Scientist: The target is a SUF system NifU family Fe-S cluster assembly protein from the Bacteroidota/Chlorobiota group.

Its sequence is: MHMSVQDLYNKLLIDHYKSTERRYVPESCTHTGTGHNHTCGDEITLCLTIRNGVITTASYTGKGCMICLASASMLTAAIEGQSVEEAACRINHLYELLEGRAEPSDGDPDYAALTTIRNYPMRMKCAKLAWDTVKKILGSGV

The starting minibinder is: MTAKERMRRAYRRVKRFLKKYGDNDVAEHLLAEIEIFLEYGFTEDEVEWLERRVDALEREYEQ

This is the structural model for those sequences.
Amino acid sequence: MHMSVQDLYNKLLIDHYKSTERRYVPESCTHTGTGHNHTCGDEITLCLTIRNGVITTASYTGKGCMICLASASMLTAAIEGQSVEEAACRINHLYELLEGRAEPSDGDPDYAALTTIRNYPMRMKCAKLAWDTVKKILGSGV
Amino acid sequence: MTAKERMRRAYRRVKRFLKKYGDNDVAEHLLAEIEIFLEYGFTEDEVEWLERRVDALEREYEQ
């Protein structure tokens, strides 16, 4: 049973899941994309405003599991205010964290919760959906 | 039926599915999500989303 790790993991993700700060449809944006996780039925739409190579606004909407929505909340908070290049680097770091090639630093408490799902392929797919969607919007991945 | 009663019914549907058909990654995921929603709260939209996912799961295996 994974009660103690699962409880801590769920609490941090619950806080992000319940946050509505970045969960809205903006009046306008320059870039948008929608991602689907067909296995569990998650759907997420990301809206970015990019000006002079900087993501000035990042928001999301969607329906799905708690992990998918919490991951979108965490990602939009992390990339808003960043250059497109910085956001791409951060997304690559997130993949490394989730896939076990890196460990979270003391400055990344929100992403520490994601490392506990490394052994759960379905939950990994949920966490990656927003990252895949932004990567597609930015054209930084293949 | 209240949203909470619908969520508990969805839980029982997924438990019954697992008992009848055995291990299923989607069903196990849905079961965990329902437990979290019942513990921490949920909206009408979330119970509707879960009901649709349980409907799709059952439909896939009943043919």

Colleague: All the structures and binding outcomes here are computational estimates, and none has been measured.

Scientist: The first mutation is A56R, in the binder's third helix, where alanine has no steady contact with the target. Is complex formation favoured or disfavoured?

Colleague: Favoured, in the prediction, so this becomes the baseline. The arginine hydrogen-bonds to the backbone of target H38 and T39 and rests against C40, probably reaching a loop that alanine cannot. The binder also shifts, and its D25 forms a salt bridge with target R123.

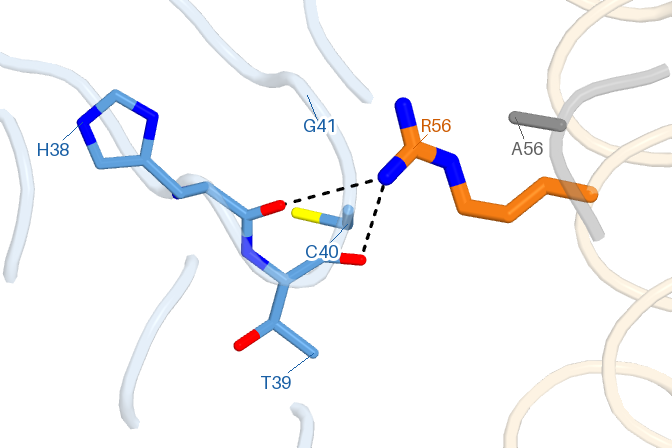
A56R beside target H38, T39, C40 and G41, with the old side chain gray, the new one orange and target residues blue. Here and below, any dashes link polar atoms that lie close in one sampled model; the discussion ignores those that don't recur across predictions.

Scientist: Judge A32D with E46D. Binder A32, in the second helix, lies against target Y9, while E46, in the third, hydrogen-bonds to target Y17. Does binding drop?

Colleague: No, predicted binding climbs sharply, and both mutations join the baseline. The pose shifts again. D32 touches target V5 and forms a salt bridge with R123, which binder D25 gives up. D46 keeps the hydrogen bond to target Y17 and also packs against it. The new charge pair may help, but this design cannot separate the two mutations.

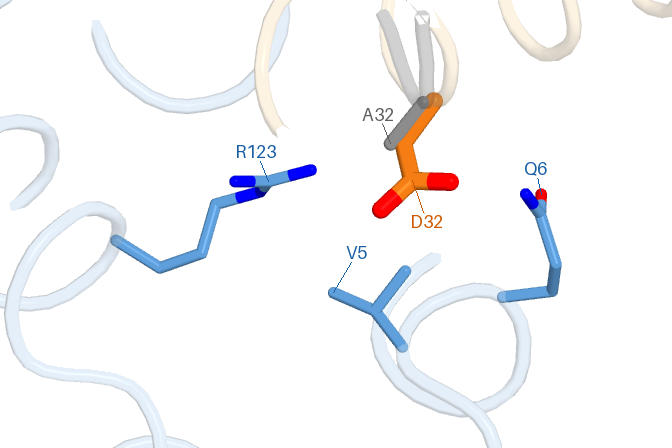
A32D with target V5, Q6 and R123, the old binder laid onto the new pose.

Scientist: Summarise the consequence of R52E. This third-helix arginine sits near another positive charge, target K63.

Colleague: Essentially unaltered predicted binding, so the baseline stays. The glutamate finds no lasting partner, which suggests that the apparent repulsion costs little.

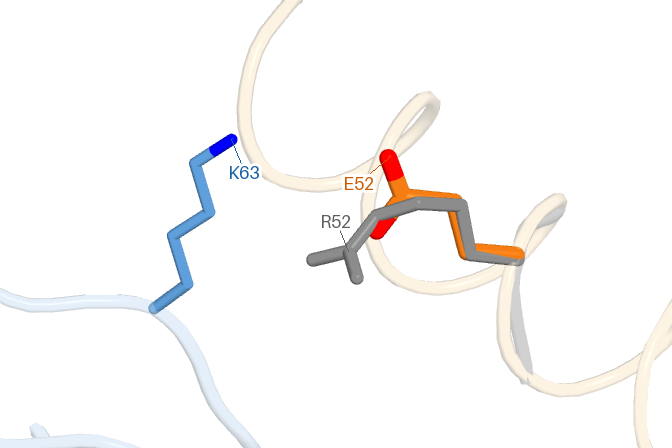
R52E with target K63.

Scientist: Next come F37G and W49F together. Second-helix F37 contacts target Y17, C65 and M66. Third-helix W49 covers target G41, K63, G64 and C65 and hydrogen-bonds to the G41 backbone. Is the complex favoured or disfavoured?

Colleague: Strongly disfavoured, by the prediction. Glycine only grazes target M66, while phenylalanine keeps most of the tryptophan's contacts but loses C65 and the hydrogen bond. Lost aromatic surface and the missing ring NH could both matter, though their shares are unknown.

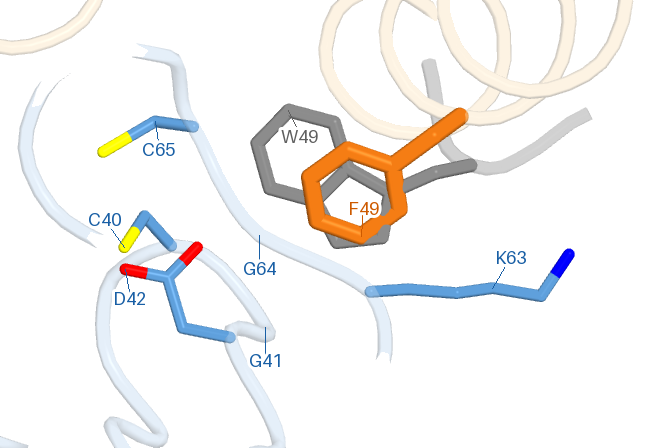
W49F with target C40 to D42 and K63 to C65.

Scientist: Judge H29Q, in the second helix. The histidine nestles against target C40, M122 and R123, hydrogen-bonding to the last. Does binding drop?

Colleague: Yes, it is predicted to drop. Glutamine retains only packing against R123, and binder E33 loses its hydrogen bonds to target Y9 and M66. The ring seems to fill this spot, and support its neighbours, better than a flexible chain does.

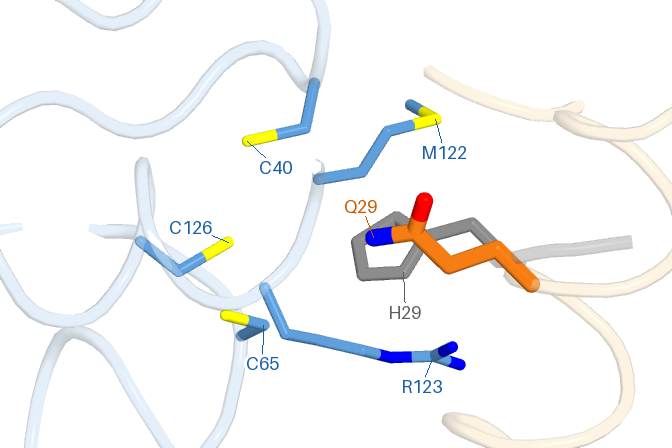
H29Q among target C40, C65, M122, R123 and C126.

Scientist: What is the consequence of D32M? The baseline aspartate touches target V5 and pairs with R123.

Colleague: Greatly reduced binding in the model. Methionine touches both residues but cannot form the salt bridge. With no contacts lost elsewhere, this points to the negative charge as what matters here.

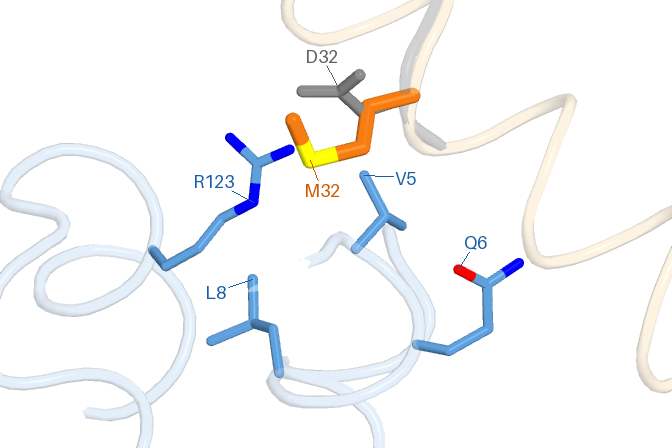
D32M with target V5, Q6, L8 and R123.

Scientist: Second-helix E33 hydrogen-bonds to target Y9 and the M66 backbone, lies against C65 and forms a salt bridge with R123. Does E33W favour or disfavour the complex?

Colleague: It heavily disfavours it in the prediction. No reliable bound arrangement emerges, so there are no new contacts to interpret. A bulky, neutral ring presumably cannot replace the carboxylate's polar network.

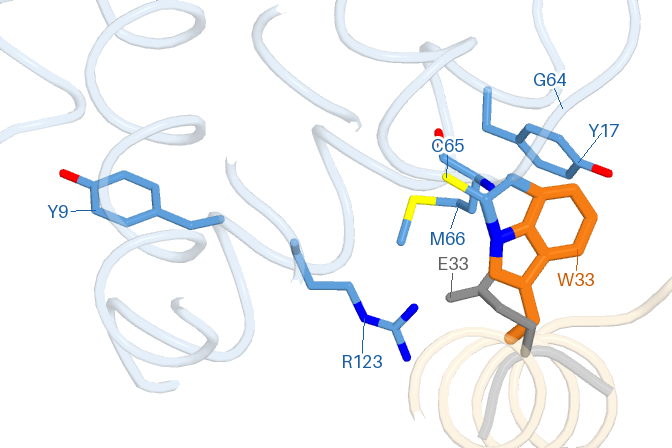
E33W with target Y9, Y17, C65, M66 and R123.

Scientist: Judge F42M, in a binder loop where phenylalanine just brushes target Y17. Does binding fall?

Colleague: No, computed binding holds about steady, and the baseline keeps F42. Methionine brushes Y17 just as lightly, so this position appears peripheral.

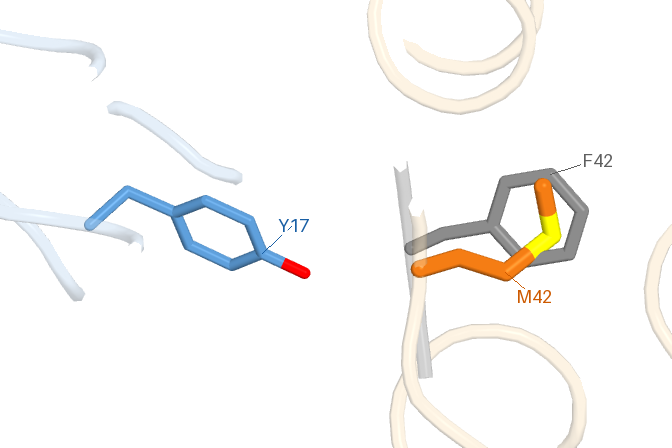
F42M beside target Y17.

Scientist: Summarise E33L combined with F42L. That replaces the glutamate engaging target Y9, C65, M66 and R123, and the phenylalanine skimming Y17.

Colleague: Much weaker predicted binding, and the binder cannot be placed with confidence. I suspect E33L, since leucine offers neither charge nor side-chain hydrogen bonds and position 42 tolerates methionine, but neither mutation is isolated here.

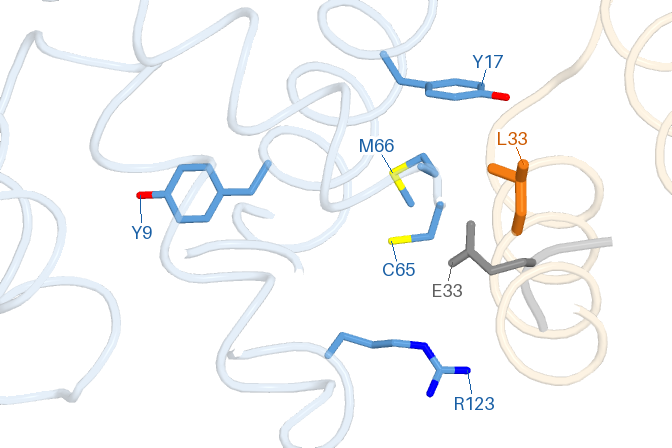
E33L with target Y9, Y17, C65, M66 and R123.

Scientist: What about E33Y alone, at that same junction of target Y9, C65, M66 and R123? Favoured or disfavoured?

Colleague: Strongly disfavoured in the calculation, again without a trustworthy pose. Tyrosine can hydrogen-bond, but a hydroxyl on a large neutral ring is apparently a poor substitute for a carboxylate.

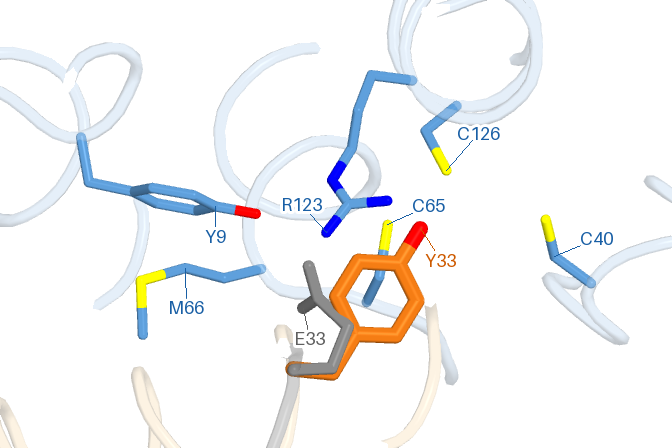
E33Y laid onto the earlier design's pose, with target Y9, C40, C65, M66, R123 and C126.

Scientist: Judge W49D. The tryptophan spans target G41 and K63 to C65, donating a hydrogen bond to the G41 backbone. Does binding drop?

Colleague: Yes, modelled binding drops. Aspartate hardly reaches target K63 and G64, and forms no salt bridge with the lysine. Glycines leave the backbone exposed, which likely suits a broad ring carrying a hydrogen-bond donor.

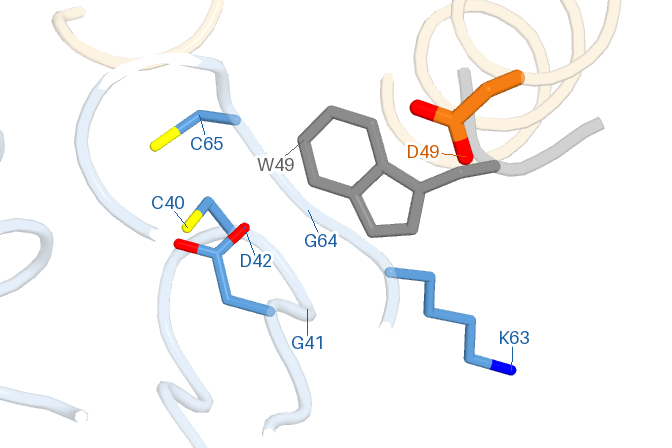
W49D with target C40 to D42 and K63 to C65.

Scientist: Sum up D25L with D46E. Second-helix D25 only skims target M122, and D46 packs against and hydrogen-bonds to target Y17.

Colleague: Greatly reduced binding is predicted. Leucine settles against M122 and glutamate keeps both interactions with Y17, so the local contacts don't explain it. Elsewhere, binder H29 loses its hydrogen bond to target R123, and binder E33 its bond to target Y9. Either mutation could be behind that rearrangement.

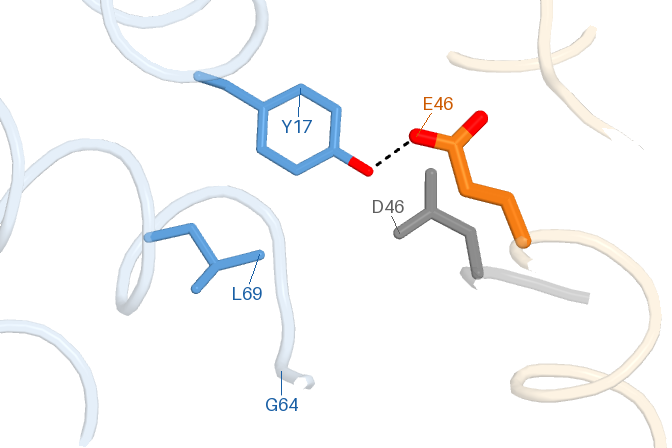
D46E with target Y17, G64 and L69.

Scientist: H29E replaces the histidine lying against target C40, M122 and R123. Is complex formation favoured or disfavoured?

Colleague: Disfavoured by a wide margin in the model. Glutamate makes only glancing contact with M122 and R123, and binder D32 loses its salt bridge. Losing the ring probably hurts, as with glutamine, and another acid near binder D32 and E33 may add repulsion.

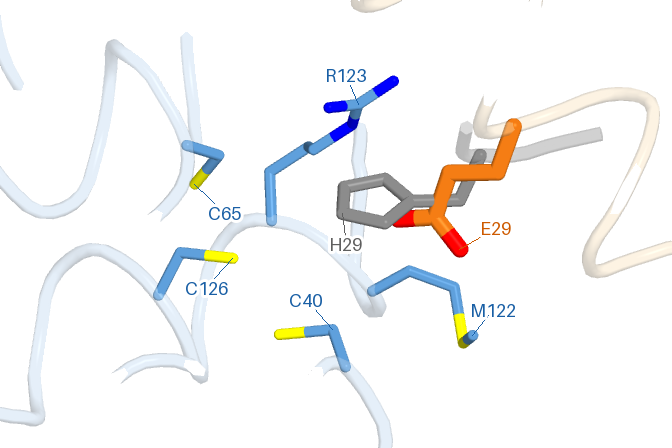
H29E among target C40, C65, M122, R123 and C126.

Scientist: Judge V26Q with R56F. In the baseline, second-helix V26 lightly touches target T39 and M122, and R56 now only grazes target H38. Does binding drop?

Colleague: No, it is expected to hold roughly steady, and the baseline is unchanged. Glutamine leans on target M122, while phenylalanine has no stable contact. R56 may matter less since the pose last shifted, or the two effects may cancel.

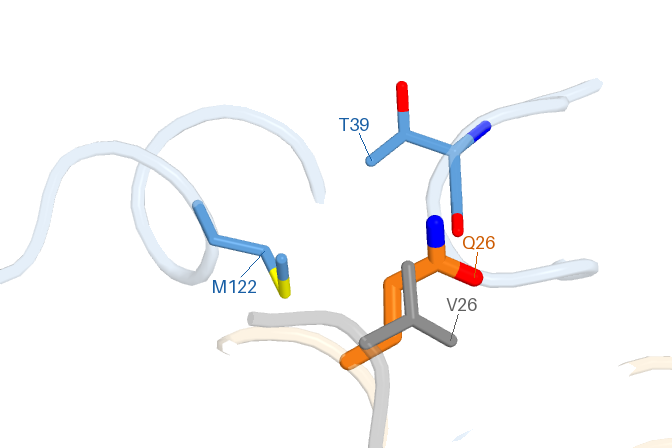
V26Q with target T39 and M122.

Scientist: What follows from E33H, given the glutamate's links to target Y9, C65, M66 and R123?

Colleague: Far weaker computed binding, with no dependable placement of the binder. Histidine is polar and smaller than tryptophan or tyrosine, which suggests the site needs glutamate's charge and shape, beyond polarity alone.

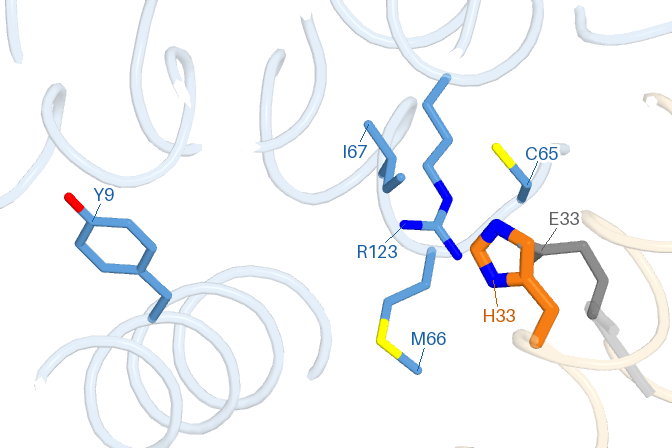
E33H with target Y9, C65, M66, I67 and R123.

Scientist: Third-helix R53 hydrogen-bonds to the backbone of target T39 and C40 and rests on C40. Does R53K favour or disfavour the complex?

Colleague: It is predicted to disfavour it. Lysine keeps the charge but loses those hydrogen bonds, scarcely meeting target C40 and G41. Arginine's longer reach and branched set of donors probably fit the loop's backbone carbonyls better.

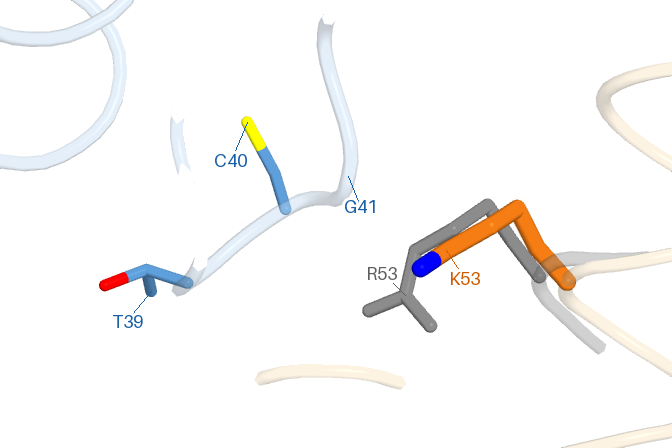
R53K beside target T39, C40 and G41.

Scientist: Judge D25T, where the aspartate has only faint contact with target M122. Does binding decline?

Colleague: Yes, it declines in the prediction. Threonine touches M122 just as faintly, and binder H29 loses contact with target C40. The contacts at position 25 itself offer no explanation.

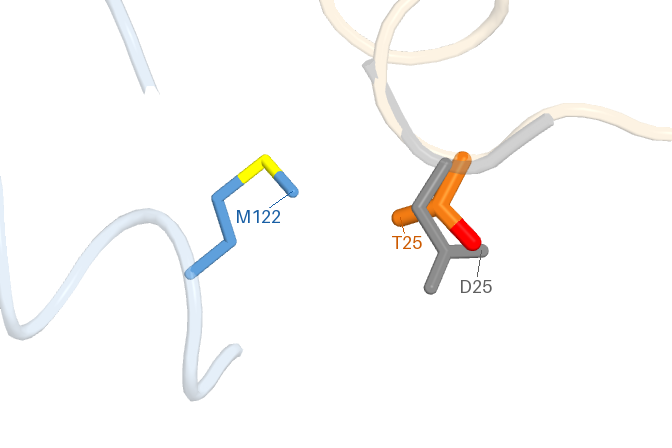
D25T beside target M122.

Scientist: Summarise the effect of I36T. This second-helix isoleucine sits against target Q6, Y9 and M66.

Colleague: Sharply reduced predicted binding. Threonine keeps only the M66 contact. Its hydroxyl is probably ill suited to the largely nonpolar surface of target Y9 and M66.

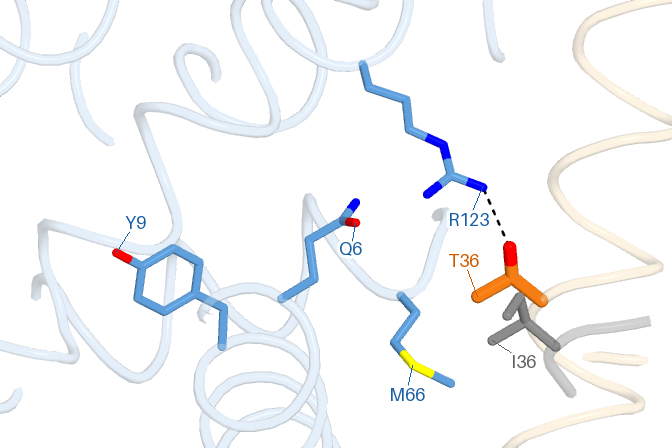
I36T with target Q6, Y9, M66 and R123.

Scientist: And I36V, replacing that same isoleucine against target Q6, Y9 and M66? Is the complex favoured or disfavoured?

Colleague: Favoured in the model, and it enters the baseline. Valine gives up Q6 but holds Y9 and M66. Binder D25, H29 and E33 gain packing against target M122, C126 and M66, respectively, so the smaller side chain may let the helix settle closer. Valine and threonine have nearly the same shape, which implicates polarity in the threonine result.

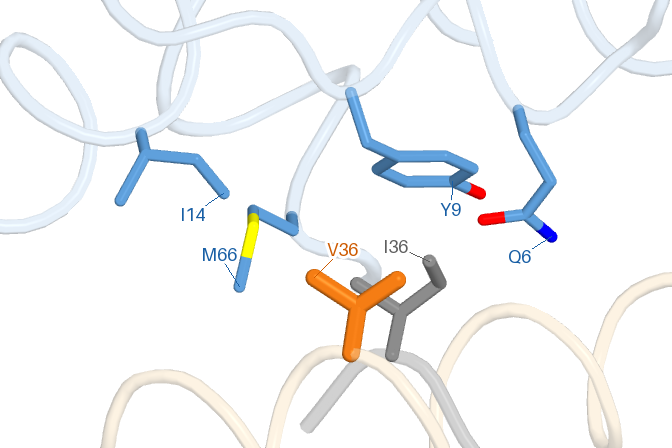
I36V with target Q6, Y9, I14 and M66.

Scientist: Which design is best overall?

Colleague: The one carrying A32D, I36V, E46D and A56R. It has a confidently modelled interface and is predicted to bind far better than the start.

Its sequence is: MTAKERMRRAYRRVKRFLKKYGDNDVAEHLLDEIEVFLEYGFTEDDVEWLERRVDRLEREYEQ

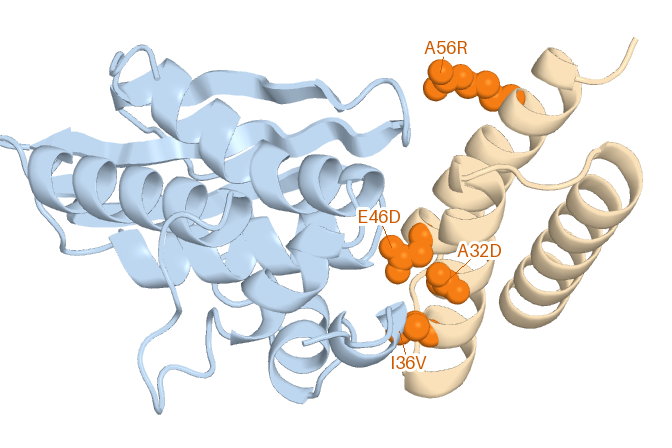
The whole final complex, with the target pale blue, the binder pale orange and side chains that differ from the start as orange spheres.

Scientist: So what does this target want from a binder?

Colleague: On the binder's second helix, the predictions favour aspartate at 32 to pair with target R123, and glutamate at 33 to hydrogen-bond to target Y9 and the M66 backbone. They prefer histidine at 29 against target M122 and R123, and a small, nonpolar valine at 36 against target Y9 and M66. The best design also keeps aromatic F37 and Y40 against target Y17 and I14, respectively, though neither is tested alone.

On the third helix, they favour tryptophan at 49 and arginine at 53, both donating hydrogen bonds to the target's backbone between T39 and G41. Binder D46 engages target Y17, but its advantage over glutamate is never isolated. Binder R56 helps in the early pose, while positions 26, 42, 52 and later 56 tolerate the replacements tried.

The predictions argue against replacing binder E33, removing the charge at 25 or 32, putting an acid at 29 or 49, or making 36 polar. Even lysine for arginine at 53 is disfavoured, so matching a charge without keeping the hydrogen bonds is unlikely to be enough.